# Building a binder against the strand-and-helix face of cofilin-1

The target is cofilin-1 (a cofilin-1-like isoform), a small protein known for binding and severing actin filaments. The site is awkward because it mixes two kinds of surface. Its middle is greasy and aromatic, with Tyr68, Tyr85, Ala87, Val100 and Trp104. Around that lie charges of both signs: Lys19, Lys96, Lys121 and Lys125, but also Asp77 and Glu107. A binder has to cover the first without mishandling the second.

Target sequence: MASGVVVSDGVIKMFNDMKVPKSSTPEEVKKRKKAVLFCLSEDKKDIILEEGKEILVGDVGRTVDDLYATFVKMLPDKDCRYALYDAIYETKESKKEDLVFIFWAPESALLKSKMIYARSKDAIKKKRTWIMHEF

The starting minibinder meets this surface with two elements. Helix 1 lies over the aromatic patch, and strand 1 pairs backbone to backbone with the target strand around Phe101 and Phe103.

Starting binder: QSYRALLRFARRLLLAVIRRMLRELGGGEEEEEEEEEELLERAERHFKPPPRDEDEEGIIVIEVQPLRPPFVKVRVEAEPLSQ

Predicted structure:
């Protein structure tokens, strides 16, 4: 169901780049996003990438000692956010990498903000599905 | 198997959220560790993701709702590519 919120081209590109990374040199791998935040625009009509709110793969273990703490520090106390997080974890037989979509929705956020973010969540998921089919 | 790894990831994320909440309350380090253990037990009770087939491609959705400190609600969903 469309809520009238438009997912920006920048978010769509980021989603695709993180989900299916293109072939890359070691230097390009270090510049891949480990985590990014995105939010509603000020006028609440678009979903956009939040400037300065990212963690790069190359920074993990170098300038970022505690990845989870660093990620959580980027999240606001009284507002909602979306995030994409490239999770790498081990199974019994191999490492598994999943792109995780995180919806951050503190109870203390304004009710209107929580409602808009909750409704817009489905639009983001649907845009991802549409893009997967174009591959 | 892969859902256990996903639960471990979600637990680590939840722990980081809880640590931030406790730090903002100004508790001592020893008090924070005791509260973290209790909160981790609560978090494990709330994490019930569906099983995922290794061949199935989709996106994992985690909803995090901090409540009154130190409480936080987390839901984990697996969203398949098709109905």
């Amino acid at each position: 169901m469309a809520s009238g919120v438009v997912v920006s081209d920048g978010v769509i590109k980021m989603f695709n780049d993180m989900k299916v990374p293109k072939s890359s040199t070691p230097e390009e791998v270090k510049k891949r996003k480990k985590a990014v935040l995105f939010c509603l625009s000020e006028d609440k009509k678009d979903i956009i990438l939040e400037e300065g709110k990212e963690i790069l793969v190359g920074d993990v273990g170098r300038t970022v000692d505690d990845l989870y703490a660093t990620f959580v520090k980027m999240l606001p106390d009284k507002d909602c956010r979306y995030a994409l997080y490239d999770a790498i974890y081990e199974t019994k037989e191999s490492k598994k990498e999943d792109l995780v979509f995180i919806f951050w929705a503190p109870e203390s956020a304004l009710l209107k903000s929580k409602m808009i973010y909750a409704r817009s969540k489905d639009a983001i998921k649907k845009k991802r599905t549409w893009i997967m089919h174009e591959f | 198997q892969s859902y256990r790894a996903l639960l471990r990831f979600a637990r680590r994320l939840l722990l980081a959220v809880i640590r931030r909440m406790l730090r903002e309350l100004g508790g001592g380090e020893e008090e924070e560790e005791e509260e973290e253990e209790e909160l981790l037990e609560r978090a494990e009770r709330h994490f019930k993701p569906p099983p995922r087939d290794e061949d199935e491609e989709g996106i994992i959705v985690i909803e995090v709702q901090p409540l009154r400190p130190p409480f936080v609600k987390v839901r984990v969903e697996a969203e398949p590519l098709s109905q």

Structures and binding effects alike are computed here, not measured, so whether any of these designs really binds is unknown.

## 1. L6V and L81E

As long as L6V and L81E are included, the binder is predicted to track the running best closely, so the starting design stays in place. Leu6, on helix 1, only grazes the target's Tyr89, and Val6 only grazes Asp98. Leu81, in a loop near the end of the binder, brushes Arg128 and His133, while Glu81 touches nothing consistently. Neither position has much contact to lose, which probably explains the small effect.

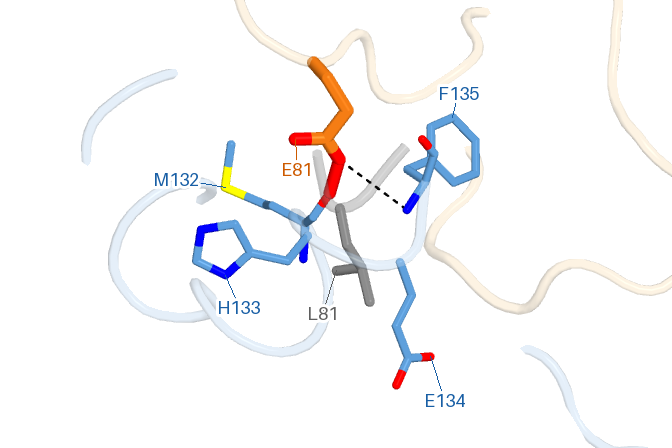
Close-up of L81E, with the old binder laid onto the new pose: old side chain gray, new one orange, target residues Met132, His133, Glu134 and Phe135 blue. Dashes in these pictures mark polar contacts in a single prediction; the discussion ignores those that don't recur across predictions.

## 2. E32I and G58Y

If E32I and G58Y are tested together, the pair should come out ahead of the running best, according to the model, and both mutations are carried forward. The contacts don't explain why. Residue 32, on helix 2, has no lasting contact with the target before or after. Residue 58, on strand 1, lies by the target's Lys19 and touches it only lightly, as glycine or as tyrosine.

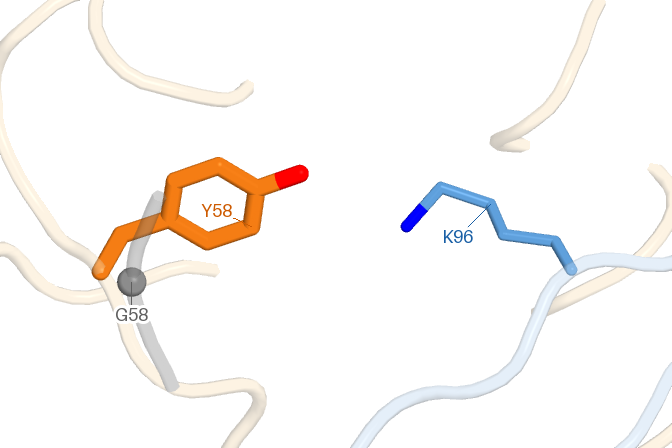
Close-up of G58Y beside target residue Lys96.

## 3. A5I and S82K

Relative to the running best, A5I with S82K makes the predicted interaction neither stronger nor weaker, and neither mutation is kept. Ala5, on helix 1, sits against the target's Tyr89; Ile5 keeps that contact and reaches Thr91 as well. At the C-terminus, Ser82 grazes Thr129 and Lys82 grazes His133. The larger side chain at position 5 finds more surface, but apparently no real gain.

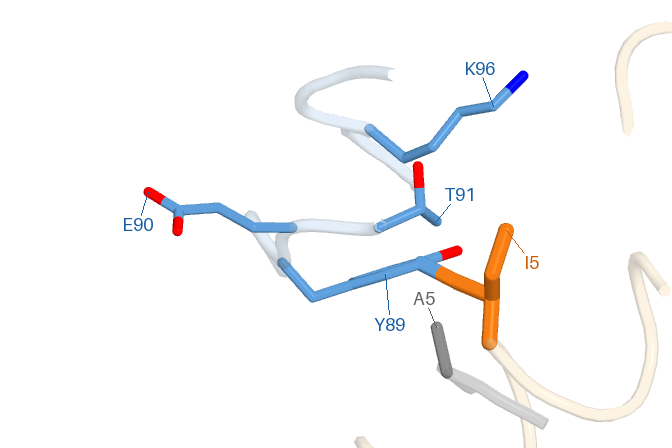
Close-up of A5I with target residues Tyr89, Glu90, Thr91 and Lys96.

## 4. F9Q and L81W

As long as F9Q and L81W are included, the binder is predicted to underperform the running best by a wide margin, and the candidate is dropped. Phe9, on helix 1, rests against the target's Tyr68, Tyr85, Ala87 and Val100. Gln9 hydrogen-bonds to Tyr68 and touches Ala87 and Tyr89, but loses Tyr85 and Val100. Trp81, meanwhile, gains broad contact with Phe15, Lys19, Leu99, Arg128 and Met132. A likely reason for the drop is a polar side chain in a greasy, aromatic spot, though the pair was not separated.

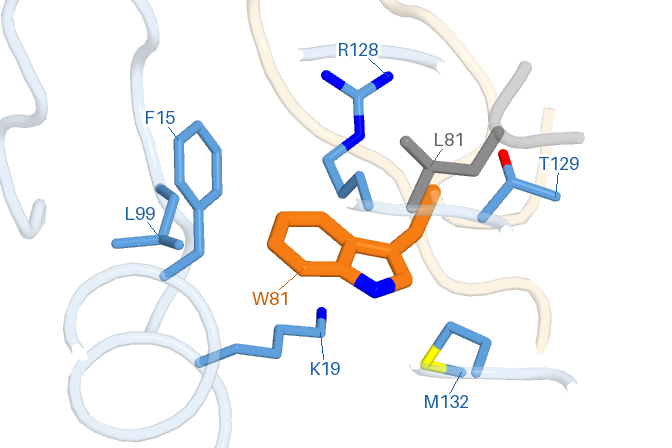
Close-up of L81W with target residues Phe15, Lys19, Leu99, Arg128, Thr129 and Met132.

## 5. F9W and I60L

If F9W and I60L are tested, they should come out level with the running best, by prediction, which therefore stays unchanged. Trp9 keeps all of Phe9's contacts, adds Tyr89 and hydrogen-bonds to Tyr68. On strand 1, Leu60 does what Ile60 does: it covers the target's Val100 and pairs through its backbone with Phe101. Both swaps stay nonpolar, and position 9 stays aromatic, which plausibly accounts for the tie.

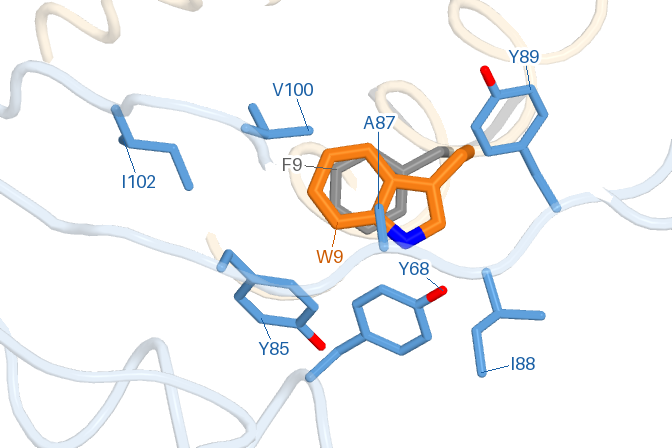
Close-up of F9W with target residues Tyr68, Tyr85, Ala87, Ile88, Tyr89, Val100 and Ile102.

## 6. A5V and E79K

Relative to the running best, A5V with E79K leaves the predicted interaction neither stronger nor weaker, and the running best stands. Val5 holds the same contact with the target's Tyr89 as Ala5. Glu79, on strand 2, forms a salt bridge with the target's Lys125, whereas Lys79 places like charge beside it. That ought to cost something, and the contacts don't show what makes up for it.

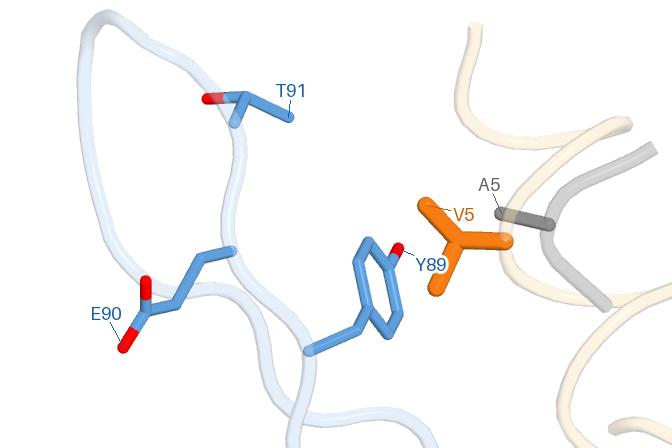
Close-up of A5V with target residues Tyr89, Glu90 and Thr91.

## 7. Y58F and P66I

As long as Y58F and P66I are included, the binder is expected to fall far behind the running best, so neither is kept. Phe58 loses the light touch on the target's Lys19. Pro66, on strand 1, lies against Trp104 and Pro106 and pairs through its backbone with Glu107. Ile66 keeps Trp104 and the backbone bond but loses Pro106, and neighbouring Leu67 lets go of Glu107. These losses look modest for so large a drop, and nothing shows which mutation is responsible.

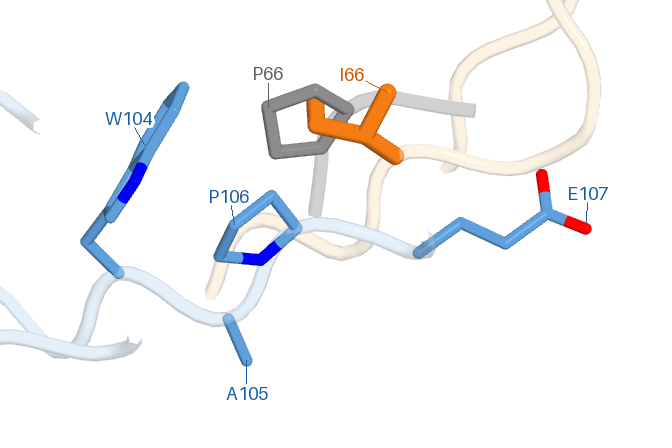
Close-up of P66I with target residues Trp104, Ala105, Pro106 and Glu107.

## 8. Q65F and L67H

If Q65F and L67H are tested, they should come out far behind the running best, the model says, and both are discarded. These residues flank Pro66 on strand 1. Gln65 brushes the target's Ala105 and Glu107; Phe65 sits more firmly on Ala105. His67 stays against Glu107, as Leu67 does. Elsewhere, Glu79 loses its salt bridge with Lys125 while the binder's Glu57 gains one with Lys19. The contacts don't account for a drop this large.

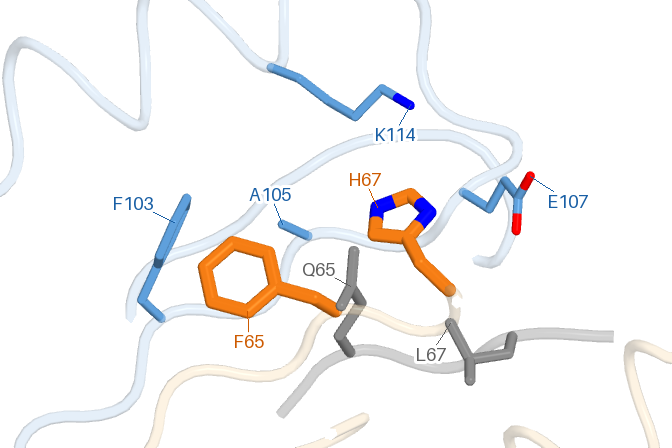
Close-up of Q65F and L67H with target residues Phe103, Ala105, Glu107 and Lys114.

## 9. P66M and L67Q

Relative to the running best, P66M with L67Q makes the predicted interaction much weaker, and the running best is unchanged. Here the contacts do point to a reason. Pro66 gives up Trp104, Pro106 and its backbone bond to Glu107, and Leu67 gives up Glu107; neither Met66 nor Gln67 holds on to anything steadily. This end of the strand seems to come away from the target, though either mutation could be the cause.

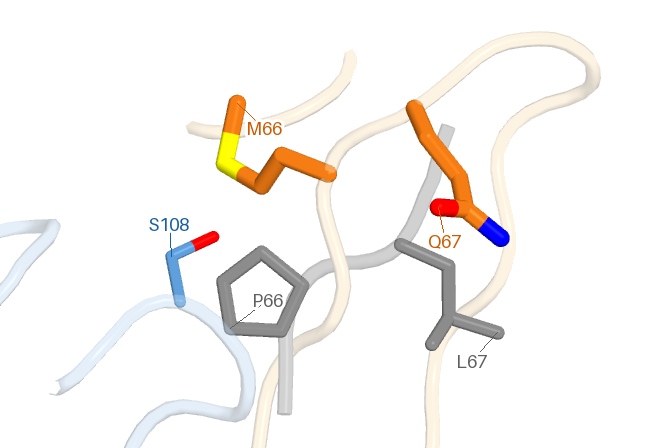
Close-up of P66M and L67Q, with the old binder laid onto the new pose, and target residue Ser108.

## 10. R20F and Q65I

As long as R20F and Q65I are included, the binder is predicted to underperform the running best, and it is set aside. Arg20, on helix 1, does several jobs: its side chain hydrogen-bonds to the target backbone at Val72 and Leu75, lies along Val72 and Trp104, and forms a salt bridge with Asp77. Phe20 keeps only Val72 and adds Lys73. Ile65 rests on Ala105. A plausible cost is the lost positive charge opposite Asp77.

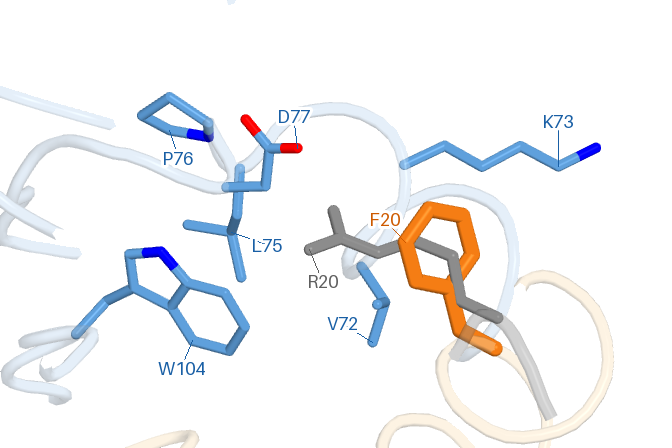
Close-up of R20F with target residues Val72, Lys73, Leu75, Pro76, Asp77 and Trp104.

## 11. R20A and I62V

If R20A and I62V are tested, they should come out behind the running best, again by prediction, so neither goes forward. Ala20 merely grazes the target's Val72, and Arg20's hydrogen bonds and salt bridge vanish. On strand 1, Val62 keeps everything Ile62 has: contact with Val100 and backbone bonds to Phe101 and Phe103. That makes the loss of Arg20 the likelier cause, without proving it.

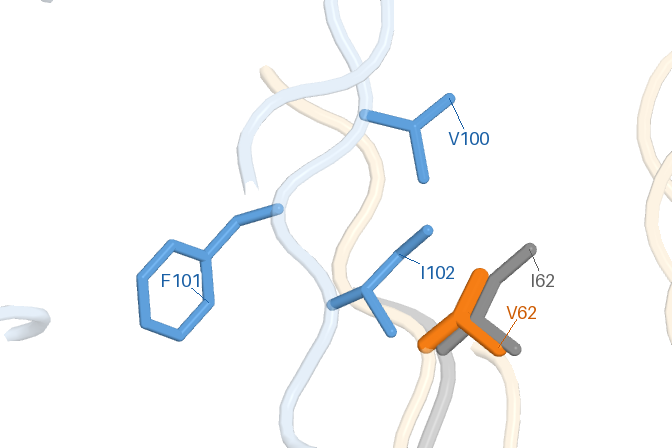
Close-up of I62V with target residues Val100, Phe101 and Ile102.

## 12. L7R and I59L

Relative to the running best, L7R with I59L makes the predicted interaction stronger, and both mutations join the running best. Residue 7, on helix 1, has no steady target contact either way. On strand 1, Ile59 sits against the target's Phe15, and Leu59 also reaches Phe101 and Lys125. The binder's Glu77 gains a salt bridge with Lys125. The extra nonpolar contact at 59 may help, but the pair is untested in parts.

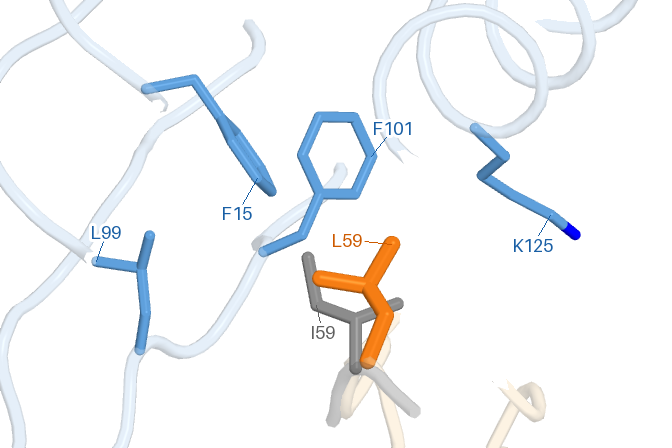
Close-up of I59L with target residues Phe15, Leu99, Phe101 and Lys125.

## 13. L15R and E79L

As long as L15R and E79L are included, the binder is predicted to outbind the running best, so both are adopted. Residue 15, on helix 1, touches nothing on the target before or after. Glu79 trades its salt bridge with Lys125 for plain contact between Leu79 and the same lysine. Losing that bridge evidently isn't decisive, perhaps because Glu77 can also pair with Lys125.

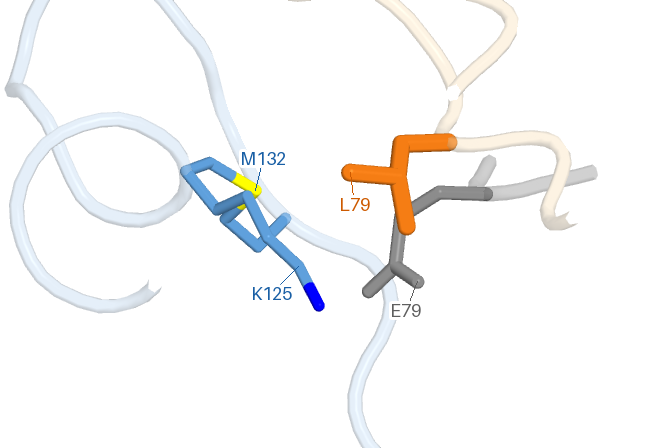
Close-up of E79L with target residues Lys125 and Met132.

## 14. Q65M and P66K

If Q65M and P66K are tested, they should come out far behind the running best, by the model's estimate, and the candidate is rejected. On paper Lys66 looks good: it keeps Trp104, Pro106 and the backbone bond to Glu107, and adds a salt bridge with Asp77. Met65 only grazes Ala105. However, Arg20 loses its contact with Trp104, and Leu67 loses Glu107. Those losses may matter, but they hardly explain the size of the drop.

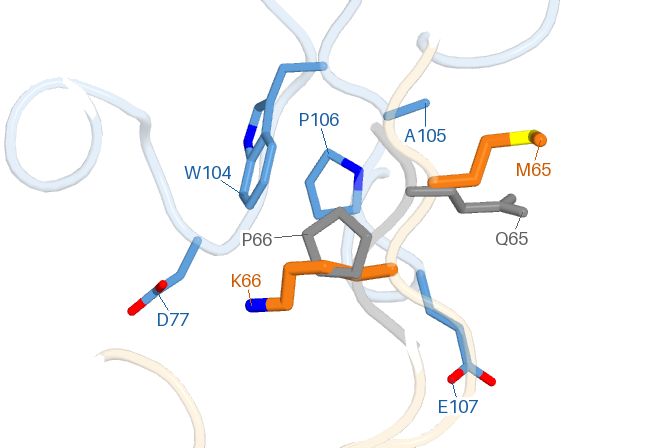
Close-up of P66K and Q65M with target residues Asp77, Trp104, Ala105, Pro106 and Glu107.

## 15. A5G and R68K

Relative to the running best, A5G with R68K makes the predicted interaction neither stronger nor weaker, and the running best is retained. Gly5 has no side chain to lay on the target's Tyr89 and just brushes it. Residue 68, late on strand 1, grazes Glu107 as arginine or lysine, with its positive charge intact. Both contacts are probably too small to matter much.

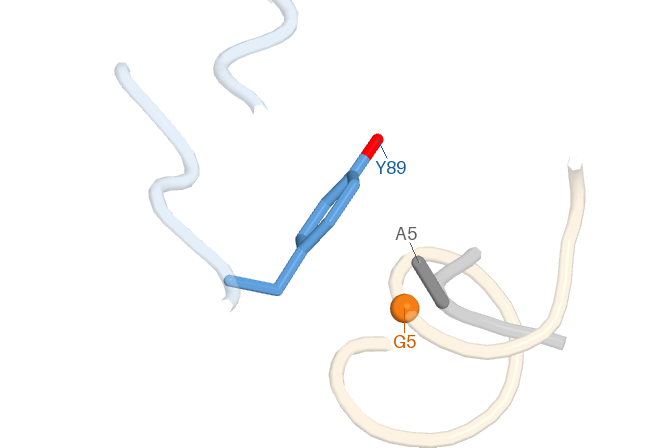
Close-up of A5G with target residue Tyr89.

## 16. F9L and R20P

As long as F9L and R20P are included, the binder is expected to underperform the running best, and neither is kept. Leu9 holds the target's Tyr68 and Tyr85 but loses Ala87, Tyr89 and Val100. Pro20 loses every contact Arg20 makes, including the salt bridge with Asp77. Both changes remove contact, so the blame can't be divided.

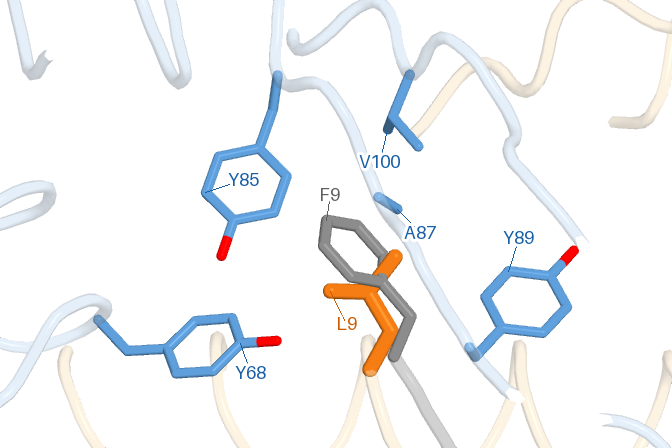
Close-up of F9L with target residues Tyr68, Tyr85, Ala87, Tyr89 and Val100.

## The final design

The overall best is the candidate from L15R and E79L, which also carries E32I, G58Y, L7R and I59L. It is predicted to bind far better than the starting design.

Final binder: QSYRALRRFARRLLRAVIRRMLRELGGGEEEIEEEEEELLERAERHFKPPPRDEDEEYLIVIEVQPLRPPFVKVRVEALPLSQ

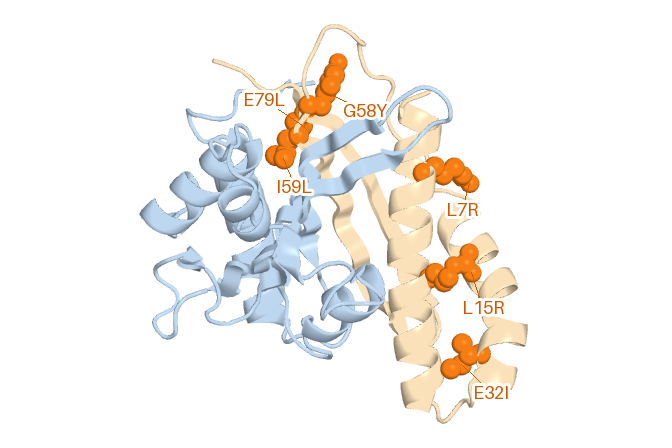
The whole final complex, target pale blue and binder pale orange, with side chains that differ from the start as orange spheres.

## What this target wants from a binder

The predictions favor an aromatic side chain at position 9, over Tyr68, Tyr85, Ala87 and Val100. Phe and Trp come out level, while the candidates with Leu or Gln fall behind, each alongside a second mutation.

They also favor Arg at position 20, where one side chain serves Val72, Leu75, Trp104 and Asp77. Phe, Ala and Pro all arrive in weaker candidates, with a different partner each time.

At the end of strand 1, keep Pro66 against Trp104 and Pro106. Ile, Met and Lys there all accompany large predicted losses, even when contacts survive. Gln65 and Leu67 are best left alone too, though their changes are never tested singly.

Position 5 is forgiving: Ala, Gly, Val and Ile rank about the same. Near Lys125, a nonpolar residue at 79 is acceptable, and Leu at 59 looks favorable, but both gains come with partner mutations. The same caution covers positions 7, 15, 32 and 58, where improvements appear without contacts that explain them.

So the advice the predictions support is to keep the aromatic anchor, the arginine and the proline, and to avoid putting polar groups into the greasy centre or judging a mutation by its new contacts alone.